The starting design is a nanobody with no reliably predicted position on its target, a bacterial SET domain-containing protein. Nothing here has been assayed: structures and effects on binding are all model predictions.

Target: MNQGAALYIHPGVKVRPCAWGYGVFTDAFIKAGDLIEECHYVKLPRAHSQNPQLQDYVFQLQWAANEAPREGEWVALVLGYGMIYNHAREPNTAYHREVARDLFCYHALRDIHPGEQLCISYGEDWWMSREQGVPA

Starting design: EVQLVESGGRLVRTGGSLRLSCAASGLTSSNYTDSWFRQAPGKEREVVADIYSEVGVTNHADFVKGRFTISRDNAKNTVYLQMNSLKPEDTAVYYCARIDIRGKLFYLHWGQGTQVTVSS

The two are predicted to dock like this:
């Protein structure tokens, strides 16, 4: 739950080095369903995000043909820790766009214990676009 | 493809109540945000409320807090907007939208809108 006007980050959550470079970890217990982090983001035209290093961090916004504004031509640079969460096949963390406050919000999918890394799913379409095969 | 169909918009008196429905059909992931937006004549489309599928968290714009409530019936794949204490400034076309979240790729779908008119 949002704590008034300020953006939330769970006090036990921190960035640590890991095998992938950096990851988001917790020093505290986080209950399933608990809010982990609320993030602002910066929107860029998709054409301006073609740098390979940038491509691995952005969230891609797309929509169907009957849409009013063309959100599919944009990417999101999610701030805070939002672009640091690593992928897992069985993620313990989910995220979504909260439209009313125009935020990215991260929540625990299950109980997360001290010392664990908070991992999300990048999605099958994201992996397929980077490899010929689908990740196992 | 996802289709969203709004219904329930009509003329109501100031102080009255109205419930909008948005029935969703087609394939989406289990991870999405449903939202209501509105657009009054001569104004930009503005968000009214949203509800996140995975944990059921709701958020409402400040100008409707205490008056409007978003909710969802998962069995019917339908999202609702209960509007109470309606004011003339609530007159607008109301649109539902779904952001289908497929990892780092987001897909936005819009409904066609339903007209709400609040008389003095």

Numbering runs sequentially along each chain, without an antibody scheme. Each variant mutates the reference, the best binder so far.

True or false: N to E at position 31, with D to L at position 50, changes binding very little.

Result: False; predicted binding deteriorates. These CDR1 and CDR2 mutations leave the binder's placement unresolved, so contacts offer no explanation.

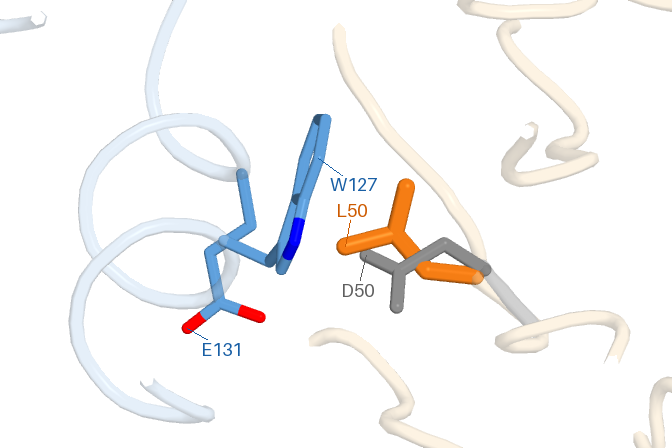
D to L at position 50 with target W127 and E131, old binder overlaid on the new pose (old side chain gray, new orange, target blue). These views use one predicted model apiece and draw its polar contacts as dashes; the text goes by what most predictions agree on, which may be fewer bonds.

What's the binding outcome of T to F at position 33 and S to F at position 35?

Result: A predicted reduction. Two small CDR1 hydroxyl side chains become bulky rings, but without a dependable pose the cause is unclear.

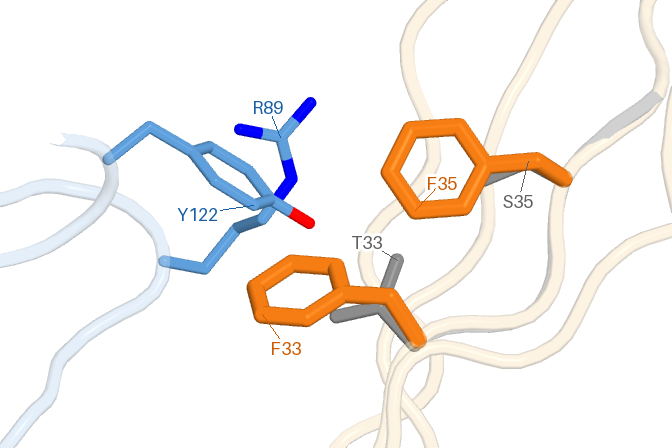
T to F at position 33 and S to F at position 35, overlaid, with target R89 and Y122.

Suppose we introduce N to G at position 59 and G to S at position 103. What happens to binding?

Result: It is predicted to weaken. Exchanging glycines can alter flexibility, here in CDR2 and CDR3, but there is still no trustworthy interface to inspect.

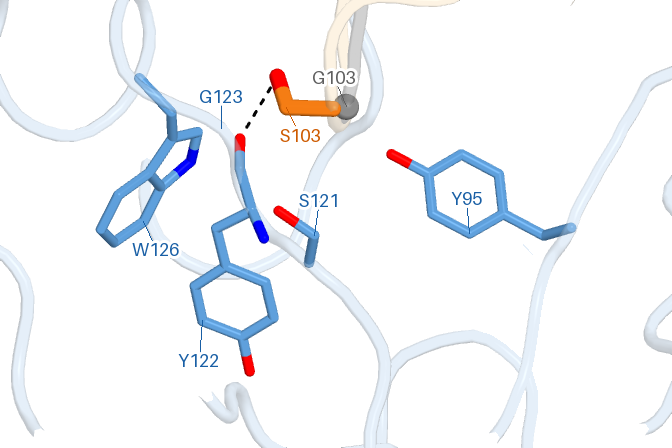
G to S at position 103, with target Y95 and Y122.

Which direction does binding move with L to D at position 105 and Y to F at position 107?

Result: Upward, in the prediction, and this variant becomes the reference. A definite pose emerges, with CDR3's D105 lying against target Q60 and hydrogen bonding to target Q62, which F107 also touches. D105 is close to the like-charged target D125. Neither mutation can take the credit alone.

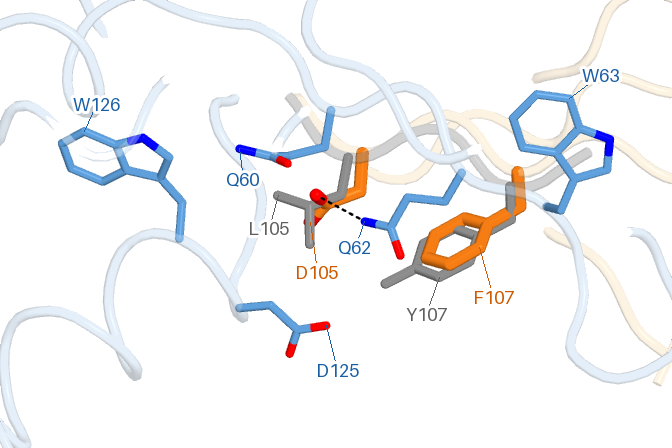
L to D at position 105 and Y to F at position 107, with target Q60, Q62 and D125.

True or false: K to Y at position 104 hardly changes binding.

Result: False; predicted binding deteriorates sharply, and the pose becomes uncertain. The CDR3 lysine lies along target F59 and Y122 and hydrogen bonds to the target's D56 backbone. A rigid, neutral ring probably cannot replace that flexible, positive reach.

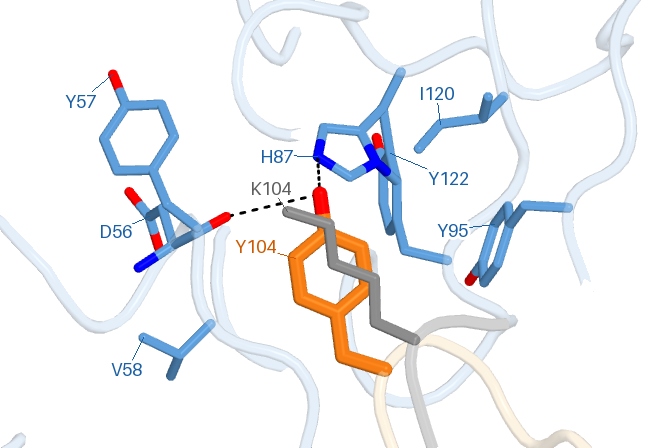
K to Y at position 104, with target D56 and Y122.

What's the binding outcome of F to E at position 106?

Result: A large predicted improvement, carried into the reference. The CDR3 phenylalanine rests against target residues including L61, Y95 and R97. Glutamate keeps the L61 contact, forms a salt bridge with R97 and hydrogen bonds to the target backbone at Q62 and W63. This site seems to reward polar bonds over aromatic bulk.

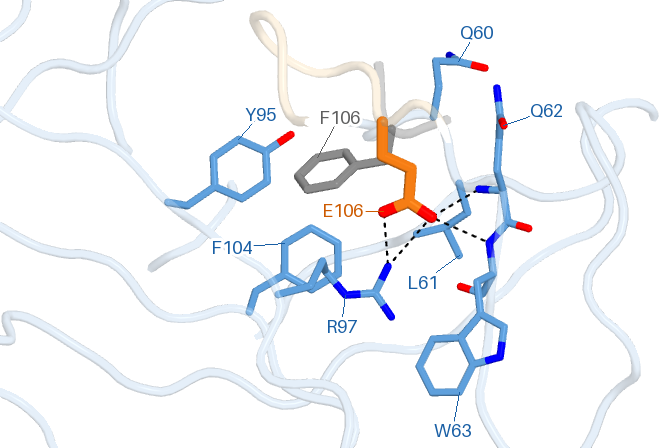
F to E at position 106, with target Q62, W63 and R97.

Suppose we introduce L to A at position 108. How does binding respond?

Result: It is expected to weaken. The CDR3 leucine touches target Q62 and P69, while alanine meets only target W63. The lost reach may be the cost.

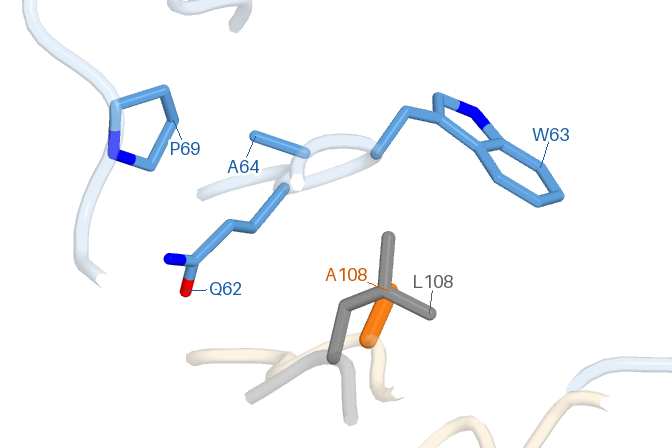
L to A at position 108, with target Q62, W63 and P69.

Which direction does binding move with N to Q at position 59?

Result: Nowhere; the prediction stays about flat. Both amides touch and hydrogen bond to target E98, so this CDR2 position apparently tolerates extra length. The reference keeps asparagine.

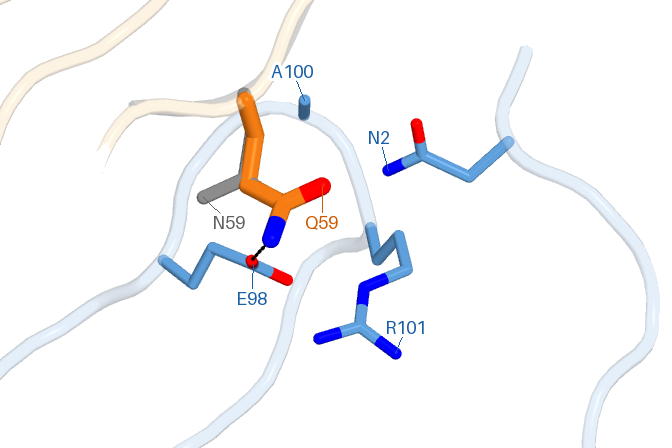
N to Q at position 59, with target E98.

True or false: K to R at position 104 changes binding very little.

Result: True, as modelled, and lysine stays. Arginine preserves the hydrogen bonds to the target backbone at D56 and Y57, and its added bond to target Y122 brings no clear benefit. A long, positive side chain seems to be what matters.

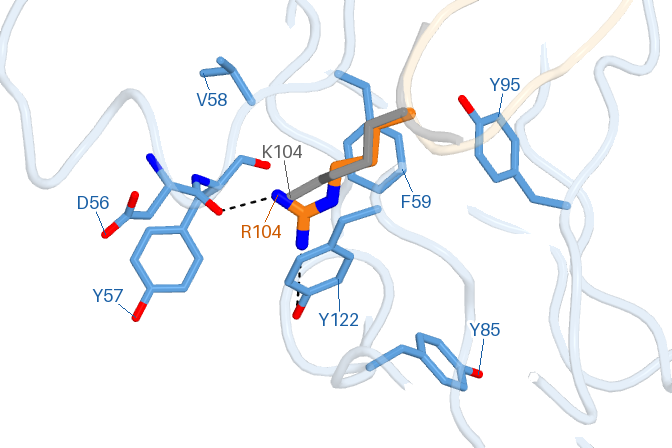
K to R at position 104, with target D56, Y57 and Y122.

What's the binding outcome of D to R at position 50?

Result: A large predicted reduction, with no settled pose. The CDR2 aspartate hydrogen bonds to the target backbone at V99 and A100. Its carboxylate suits backbone NH groups, whereas arginine is a donor and probably too long.

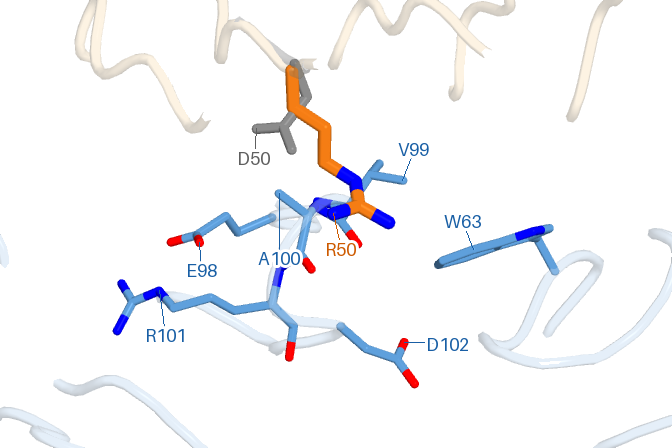
D to R at position 50, overlaid on the reference pose, with target V99 and A100.

Suppose we introduce I to D at position 99 and R to Y at position 102. What happens to binding?

Result: It is predicted to weaken. In CDR3, I99 rests against target W63 and R97, while aspartate only grazes R97. Position 102 makes no lasting contact either way, so lost packing at 99 is a plausible cause, though not an isolated one.

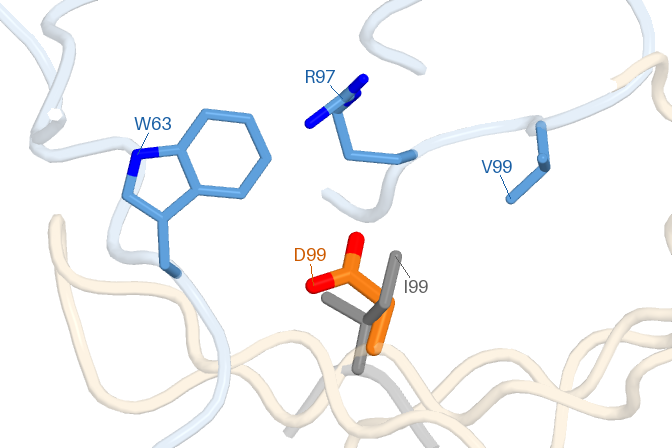
I to D at position 99, with target W63 and R97.

Which direction does binding move with D to Y at position 50?

Result: Steeply downward in the prediction, and the binder's placement becomes unreliable. Like arginine, tyrosine is bulky and presumably cannot reproduce aspartate's hold on the target backbone.

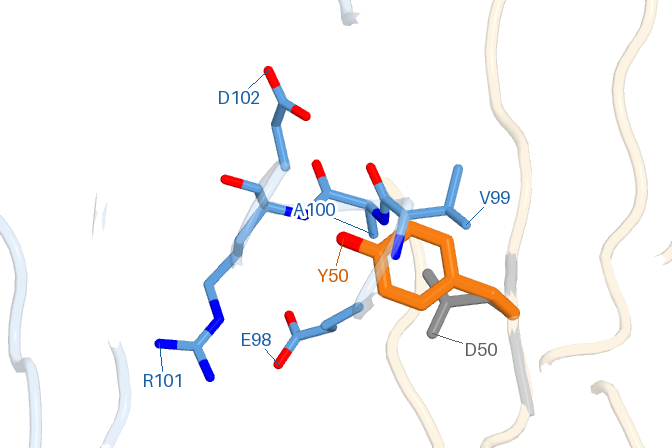
D to Y at position 50, overlaid on the reference pose, with target V99 and A100.

True or false: Y to Q at position 52 leaves binding much the same.

Result: False; computed binding deteriorates. The CDR2 tyrosine lies against target H96 and H107 and hydrogen bonds to the latter. Glutamine reaches only H96, suggesting that a broad ring better covers these two strand histidines.

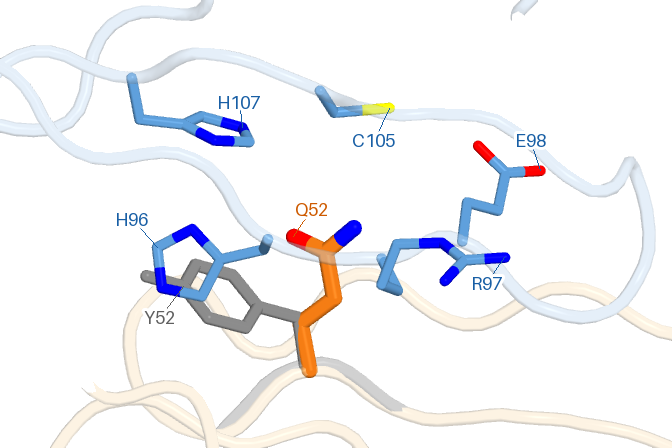
Y to Q at position 52, with target H96 and H107.

What's the binding outcome of T to L at position 33 and D to A at position 50?

Result: A large predicted reduction. T33 hydrogen bonds to the target backbone at R97, as D50 does at V99 and A100. Leucine and alanine merely touch target W63 and V99, respectively. Nonpolar contact appears a poor substitute, though each mutation's share is unknown.

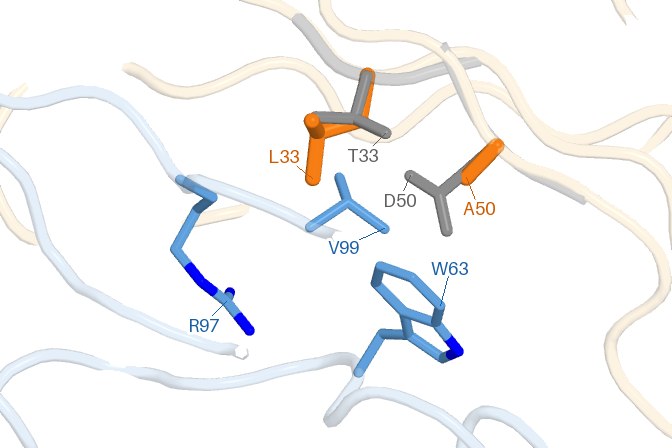
T to L at position 33 and D to A at position 50, overlaid, with target W63, R97 and V99.

Suppose we introduce T to Y at position 33. How does binding respond?

Result: It is expected to weaken greatly. Tyrosine hydrogen bonds to the side chain of target R97, but threonine's bond to that residue's backbone disappears, as does binder I99's contact with it. The larger ring may crowd the interface.

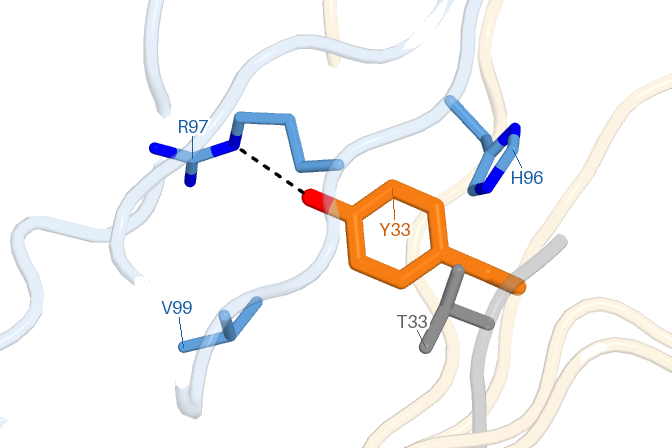
T to Y at position 33, with target R97 and V99.

Which direction does binding move with E to Q at position 106 and L to A at position 108?

Result: Nowhere much, by prediction, so the reference stands. Q106 trades the salt bridge for hydrogen bonds to target Y95 and R97, and A108 pairs backbone to backbone with target Q62 and A64. Since the alanine alone is unfavorable, glutamine appears to compensate, and a charge at 106 may be dispensable.

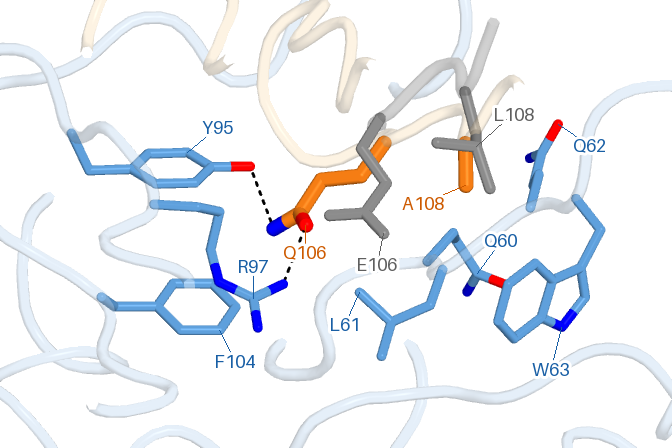
E to Q at position 106 and L to A at position 108, with target Q62, Y95 and R97.

True or false: E to L at position 54 changes binding very little.

Result: False; predicted binding improves, and the reference takes the leucine. This CDR2 glutamate has no consistent partner, and leucine only brushes target L109. Binder V55 gains contact with target H107, while binder Y52 loses its hydrogen bond there. These small shifts do not clearly explain the gain.

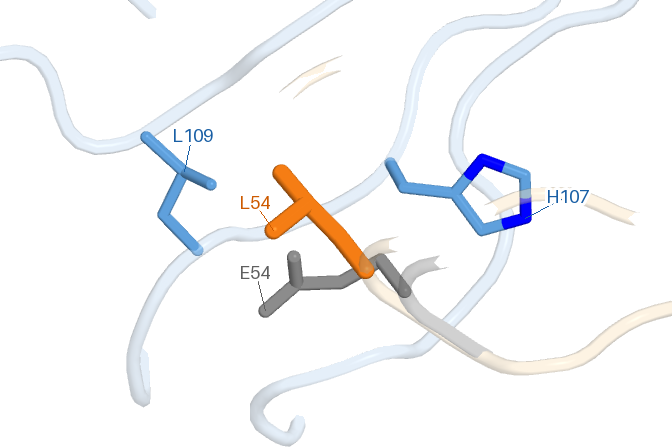
E to L at position 54, with target H107 and L109.

What's the binding outcome of S to F at position 35 and E to D at position 106?

Result: A predicted reduction. Position 35 still touches target V99, but binder F37 no longer does. D106 keeps the salt bridge yet loses bonds to the target backbone at Q60 and W63. Crowding, shorter reach or both could be responsible.

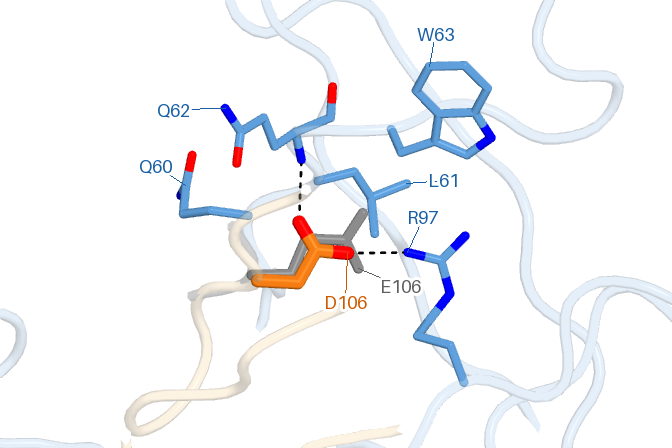
E to D at position 106, with target Q60, W63 and R97.

The best design overall combines E to L at position 54, L to D at position 105, F to E at position 106 and Y to F at position 107. It has a confidently modelled interface and is predicted to bind far better than the start.

Final design: EVQLVESGGRLVRTGGSLRLSCAASGLTSSNYTDSWFRQAPGKEREVVADIYSLVGVTNHADFVKGRFTISRDNAKNTVYLQMNSLKPEDTAVYYCARIDIRGKDEFLHWGQGTQVTVSS

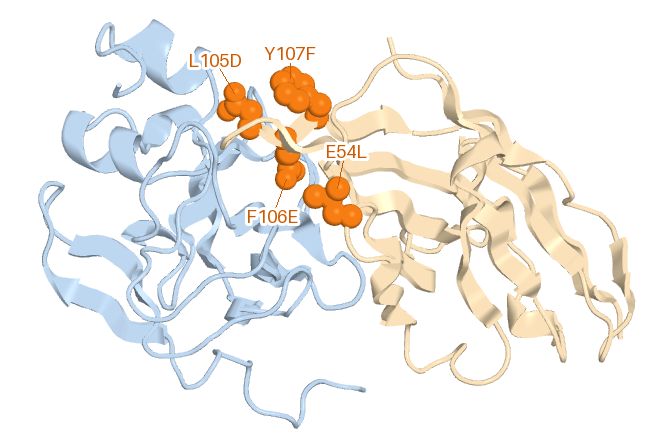
The final complex, target pale blue and binder pale orange, with side chains that differ from the start as orange spheres.

The predictions favor a binder that hydrogen bonds to this target's backbone. In CDR3, that means lysine or arginine at 104, reaching target D56 and Y57, and a polar side chain of sufficient length at 106, beside target R97. Glutamate serves there, as does glutamine when paired with alanine at 108. Binder D105 and F107 are supported only as a pair. In CDR1 and CDR2, small, polar T33 and D50 suit the target backbone from R97 to A100.

Around these bonds, the predictions favor hydrophobic and aromatic packing: I99, L108 and framework F37 against target W63, and Y52 across target H96 and H107. At the edge, position 54 prefers leucine to glutamate. The predictions argue most strongly against bulky side chains at 33 and 50, removing both of those polar groups together, and aromatic rings at 104 or 106.